The target is the C-terminal domain-containing protein of the capsular polysaccharide assembling CapF type, from Pseudomonadota.

Target sequence: MFEFDLMTKAKNWDVPYYIEPLVRHSDERGALFEAMRFTSQNIPTGGQVYVYTVEPGVRRGDHYHAKKMEWFSCVSGTVRLLMKTPQRDLVDEVLDSDAPKMVYAGPGTSHAVVNETGITAVVVAYASKEFDPSNPDTILEPAD

Starting nanobody, numbered sequentially along the chain: EVQLVESGGGLVQAGGSLRLSCVASGITFMSSVMAWYRQPPGNERDWVATIAGKEAFYADSVKGRFTVSRDNAKNTLYLQMNSLEPEDTATYYCWDEFRFIWGQGTLVTVSS

All structures and effects on binding described here are computed rather than measured, and may be mistaken.

The first round makes E97→Y in the binder's CDR3, and the variant is predicted to bind about as strongly as the starting design. Glutamate lies against target F131, and tyrosine does the same. Elsewhere, binder T50 gains a hydrogen bond to the backbone of target P133, while binder W95 loses touch with target H63. An aromatic ring seems a natural partner for phenylalanine, but alone it brings no clear advantage, so the starting design remains the baseline, the best design so far.

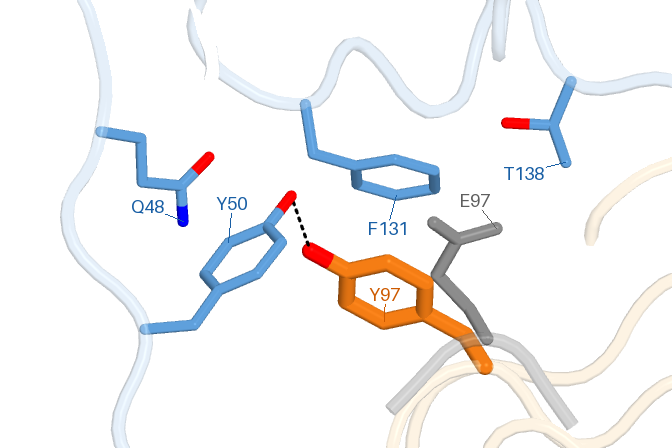
E97→Y, with the old side chain in gray, the new one in orange, and target Q48, Y50, F131 and T138 in blue. Throughout, dashed lines are the polar contacts of just the one model drawn; the discussion ignores those that don't recur across predictions.

Following F100→Q, also in CDR3, predicted binding is greatly reduced. The phenylalanine sits among target Y50, Y52, R60 and H63, and its backbone hydrogen-bonds to that of target G61. With glutamine, the nanobody cannot be placed reliably, so there are no new contacts to inspect. A polar amide is probably a poor substitute against these rings and the aliphatic stem of the arginine.

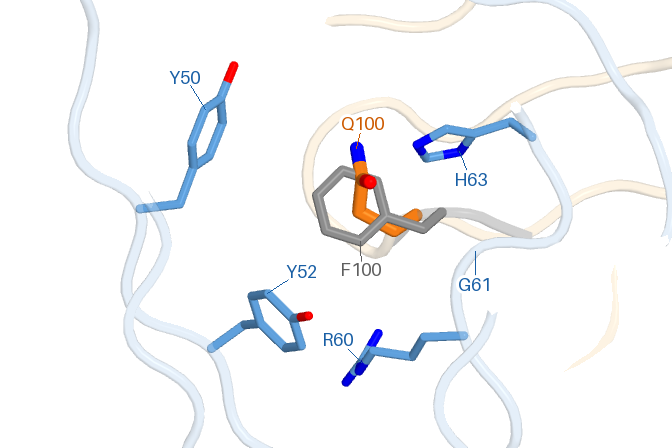
F100→Q beside target Y50, Y52, R60, G61 and H63.

The next round pairs T50→I in CDR2 with E97→Y, which together help modelled binding. Where threonine touched only target P133, isoleucine spans P133 and P136, offering hydrocarbon to both proline rings. Binder Y97 stays on target F131 and now hydrogen-bonds to target Y50. In the binder's framework, E44 and D46 meet target I139, and R45 forms a main-chain hydrogen bond with target L140. Against that, binder W95 leaves target H63, and binder W102 loses its bond to the backbone of target D62.

Since the tyrosine alone made little difference, the isoleucine appears to supply the gain, either by itself or in cooperation with it. Both changes enter the baseline.

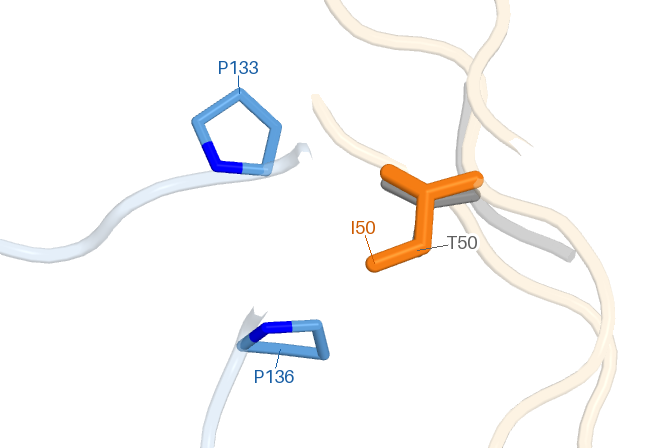
T50→I with target P133 and P136.

Introduced together, F57→T in CDR2 and Y97→I give a predicted affinity that is severely compromised. In the baseline, binder F57 covers target P133 and S134, while Y97 engages target Y50 and F131. The variant has no dependable docked structure. Replacing both rings with shorter, branched side chains plausibly removes much of that packing, but this round cannot divide the blame.

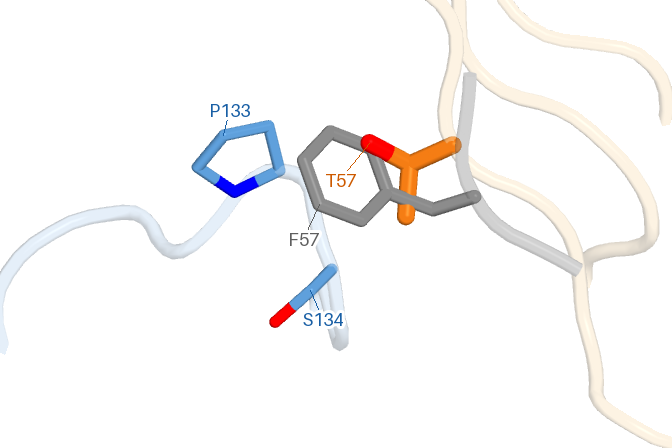
F57→T with target P133 and S134.

Under F100→D, the computed affinity moves downward. In the current baseline the ring rests on target Y52 and R60. Aspartate gives up that packing for a hydrogen bond to the backbone of target G61, and binder W102 loses contact with target P142. One might expect a salt bridge to R60, but none appears, which suggests that this arginine serves position 100 mainly as a surface to lie against.

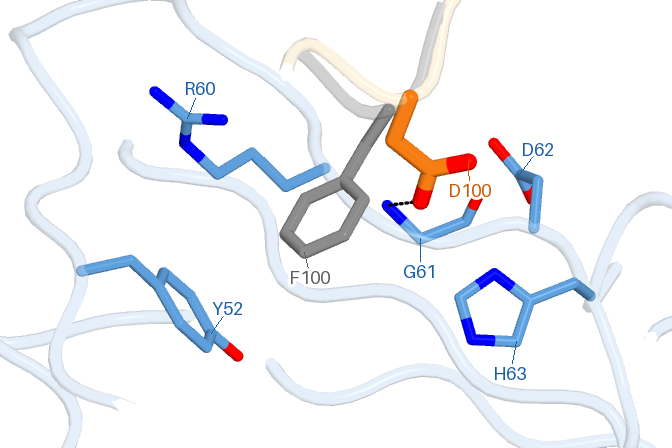
F100→D among target Y52, R60, G61, D62 and H63.

Adding V33→T in CDR1 should leave binding much the same. Valine touches target F131, and threonine, with nearly the same shape, keeps that contact. The site seems to tolerate a hydroxyl in place of a methyl without rewarding it, and the baseline keeps valine.

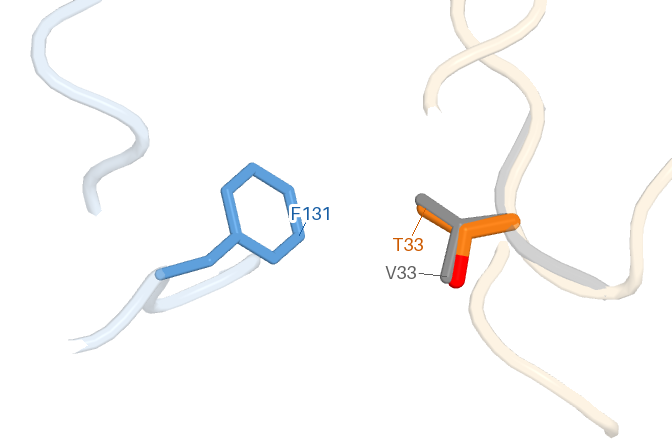
V33→T next to target F131.

With A52→K in CDR2, the variant is predicted to bind less strongly than the baseline. The alanine methyl fits against target P133, whereas lysine only grazes it, and binder E44 and D46 both come away from target I139. A long, charged side chain probably cannot sit as snugly on the proline, and may shift the nanobody enough to disturb the framework contacts.

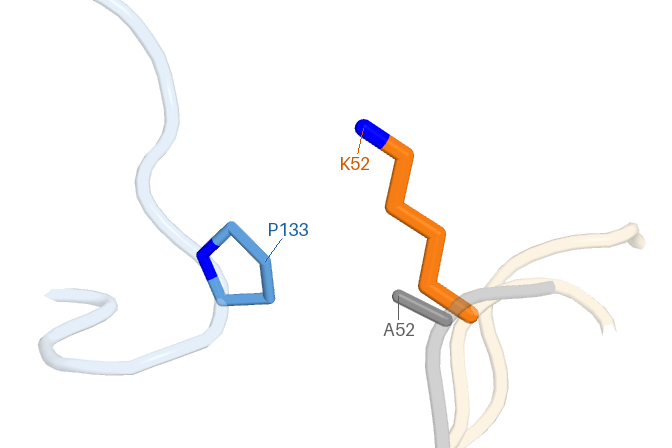
A52→K next to target P133.

Following F57→Q, modelled binding falls sharply. The phenylalanine lay across target P133 and S134, and with glutamine no trustworthy arrangement of the complex emerges. This time binder Y97 is untouched, so a change at 57 is enough by itself to do serious damage. Aromatic faces stack well on proline, and a flexible amide presumably cannot stand in for one.

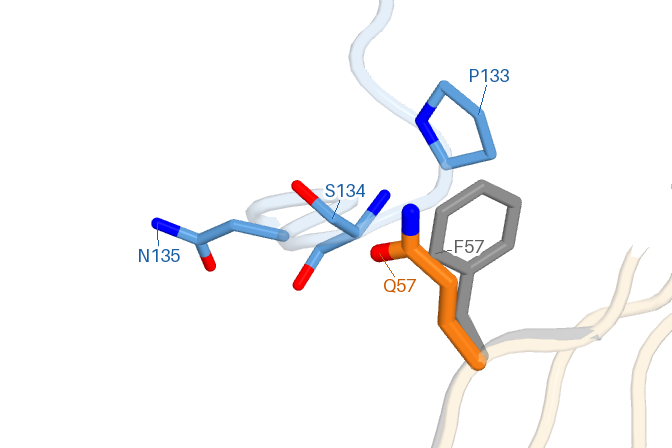
F57→Q, laid onto the earlier design's pose, with target P133, S134 and N135.

The next change is F100→Y, which hurts predicted binding. Phenylalanine contacts target Y52 and R60; tyrosine keeps R60 but leaves Y52 for target G61 and H63. The added hydroxyl may force the ring to settle differently, through either its bulk or its polarity. Being aromatic is evidently not sufficient here.

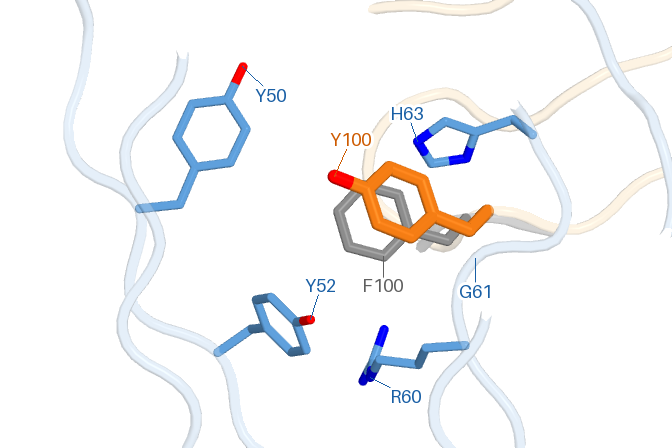
F100→Y among target Y50, Y52, R60, G61 and H63.

Introduced into CDR3, Y97→F and F98→G give a computed affinity that is compromised. Lacking the hydroxyl, F97 loses the hydrogen bond to target Y50, although it holds target F131 and reaches P136 and T138. Binder residue 98 hardly meets target R60 either before or after. Binder W95 exchanges target T138 for H63, and binder E44 loses target I139. The cost could come from the missing hydroxyl, from a loop loosened by glycine, or from both.

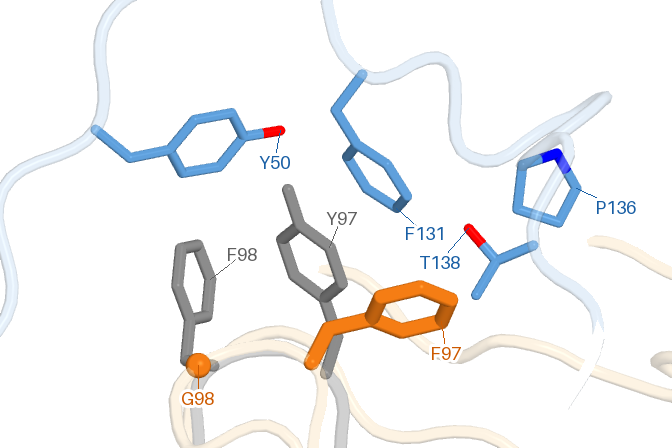
Y97→F and F98→G with target Y50, F131, P136 and T138.

Under F57→L, the predicted affinity drops. Leucine retains target P133 but not S134, which binder W47 also loses, and binder W95 again moves from target T138 to H63. A new salt bridge from binder R45 to target E141 and a restored bond from binder W102 to the backbone of target D62 do not make up the difference. The loss is milder than with glutamine, suggesting that hydrophobicity does part of the job at 57 and the broad, flat ring does the rest.

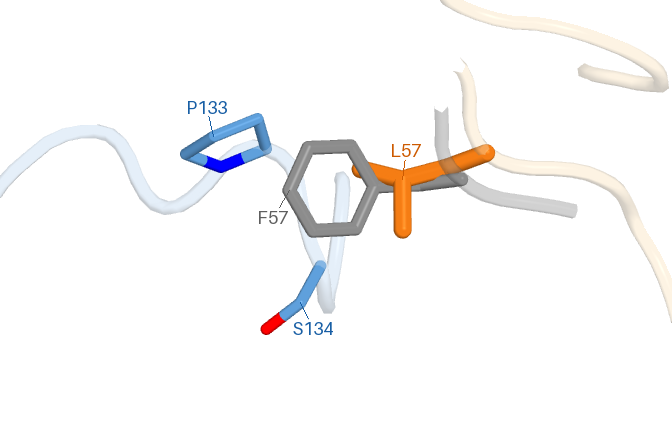
F57→L with target P133 and S134.

Putting I50→M into the binder should make binding weaker. Methionine keeps the isoleucine's contacts with target P133 and P136 and extends to F131, but binder E44 and D46 part from target I139. The extra local reach may come at the price of seating the framework less well, and a flexible chain also costs more to immobilize than a compact, branched one.

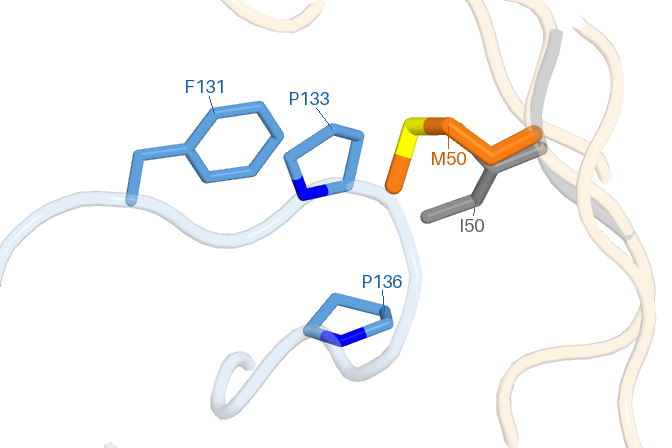
I50→M with target F131, P133 and P136.

The Y97→H variant is expected to bind less strongly than the baseline. Histidine still lies on target F131 but makes no hydrogen bond to target Y50. Binder D46 also loses target I139, and binder W95 loses target T138. The smaller, more polar ring probably fills this space less well than tyrosine.

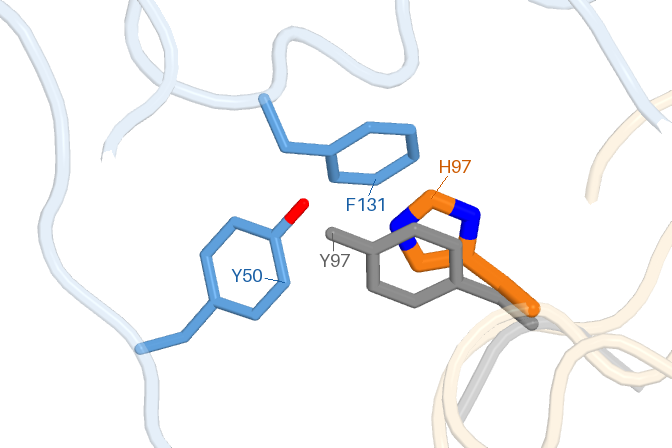
Y97→H with target Y50 and F131.

Following I50→T and Y97→K together, predicted binding is much reduced. The restored threonine touches target P133 and hydrogen-bonds to its backbone, but no longer reaches P136. Lysine stays against target F131 without the bond to target Y50. The framework contacts that arrived with I50 and Y97 also go, namely binder E44 and D46 on target I139 and the main-chain bond from binder R45 to target L140. Both changes make the surface facing this nonpolar loop more polar, though their separate costs are unknown.

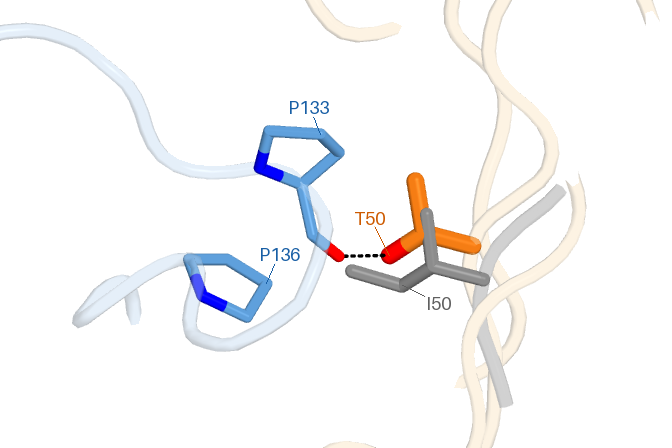
I50→T with target P133 and P136.

Another round tests F100→N, which badly hurts modelled binding. In place of the ring's packing against target Y52 and R60, there is no credible bound structure at all. As with glutamine and aspartate, the likely explanation is that a polar group is being asked to cover a surface better suited to a nonpolar one.

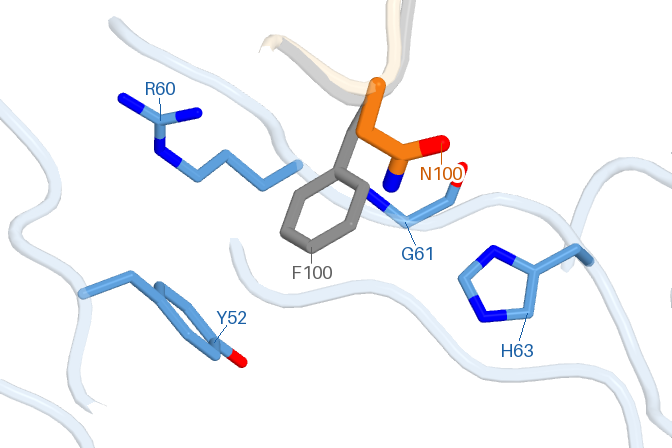
F100→N, laid onto the earlier design's pose, with target Y52, R60, G61 and H63.

Introduced into CDR3, R99→H gives a predicted affinity that is improved. Both residues hydrogen-bond to target R60 through their backbone, so the local contact does not explain the gain. The differences lie elsewhere: binder R45 adds a hydrogen bond to the backbone of target L140 and a salt bridge to target E141, and binder W95 reaches target F131. Removing a positive charge near R60 may ease repulsion and let the nanobody settle, though that is an inference. H99 joins the baseline.

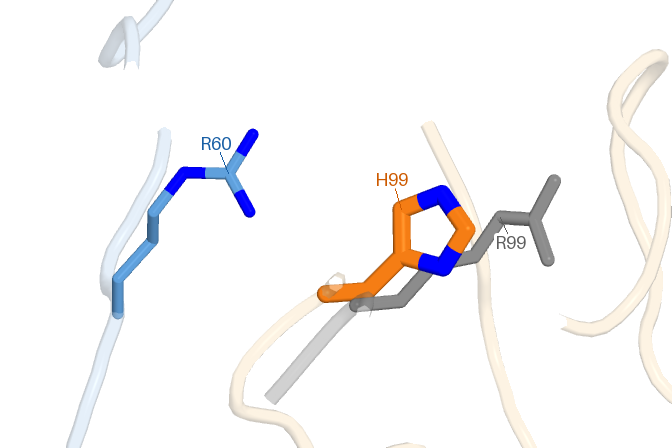
R99→H next to target R60.

Under F100→M, the computed affinity moves upward. In the baseline carrying H99, phenylalanine contacts target Y50, Y52 and R60 and pairs its backbone with that of target G61. Methionine keeps all of this except Y50, so the contacts alone do not account for the improvement. Perhaps its flexible, nonpolar chain conforms to Y52 and R60 better than a rigid ring, without the polar groups of the other substitutions, which were all tried before H99 was present. M100 is kept.

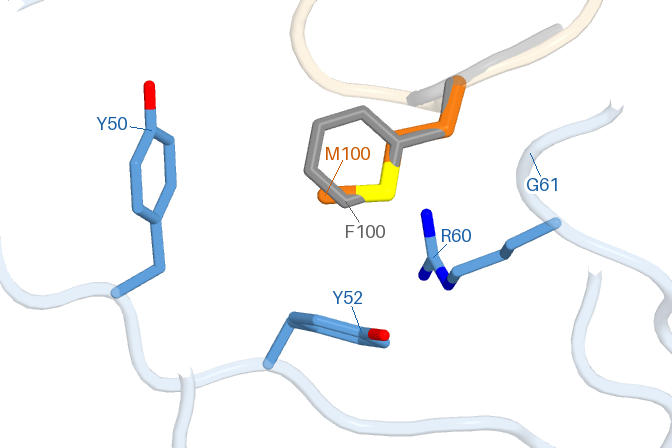
F100→M among target Y50, Y52, R60 and G61.

The best design overall carries T50→I, E97→Y, R99→H and F100→M, and is predicted to bind far more strongly than the starting nanobody.

Final sequence: EVQLVESGGGLVQAGGSLRLSCVASGITFMSSVMAWYRQPPGNERDWVAIIAGKEAFYADSVKGRFTVSRDNAKNTLYLQMNSLEPEDTATYYCWDYFHMIWGQGTLVTVSS

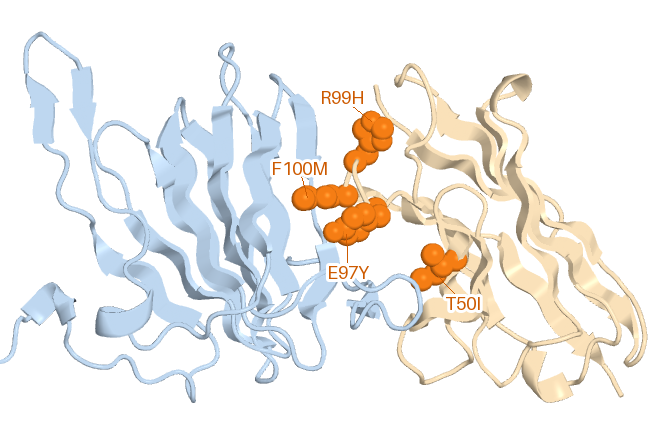
The whole final complex, with the target in pale blue, the binder in pale orange, and the side chains that differ from the start as orange spheres.

The predictions favor a binder that covers the target loop from F131 to P136 with well-fitted, largely nonpolar side chains. On the binder, that means isoleucine at 50 across the prolines, a small residue such as alanine at 52, and phenylalanine at 57. Tyrosine is preferred at 97 alongside I50, although its hydrogen bond to target Y50 is absent from the final model and its lasting contact is with target F131. Binder position 33 accepts valine or threonine.

Around target Y52, R60 and G61, the models favor backbone hydrogen bonds from CDR3, histidine over arginine at 99, and a nonpolar side chain at 100, with methionine ahead of phenylalanine once H99 is in place. Binder Y37, E44 to W47, W95 and W102 carry much of the remaining interface, chiefly along target P136 to P142. They were never varied, but their contacts often shift with changes elsewhere.

The changes to avoid, on these predictions, are polar or charged groups at binder position 100, even a tyrosine hydroxyl, along with loss of the ring at 57, lysine at 52, methionine at 50 and histidine at 97.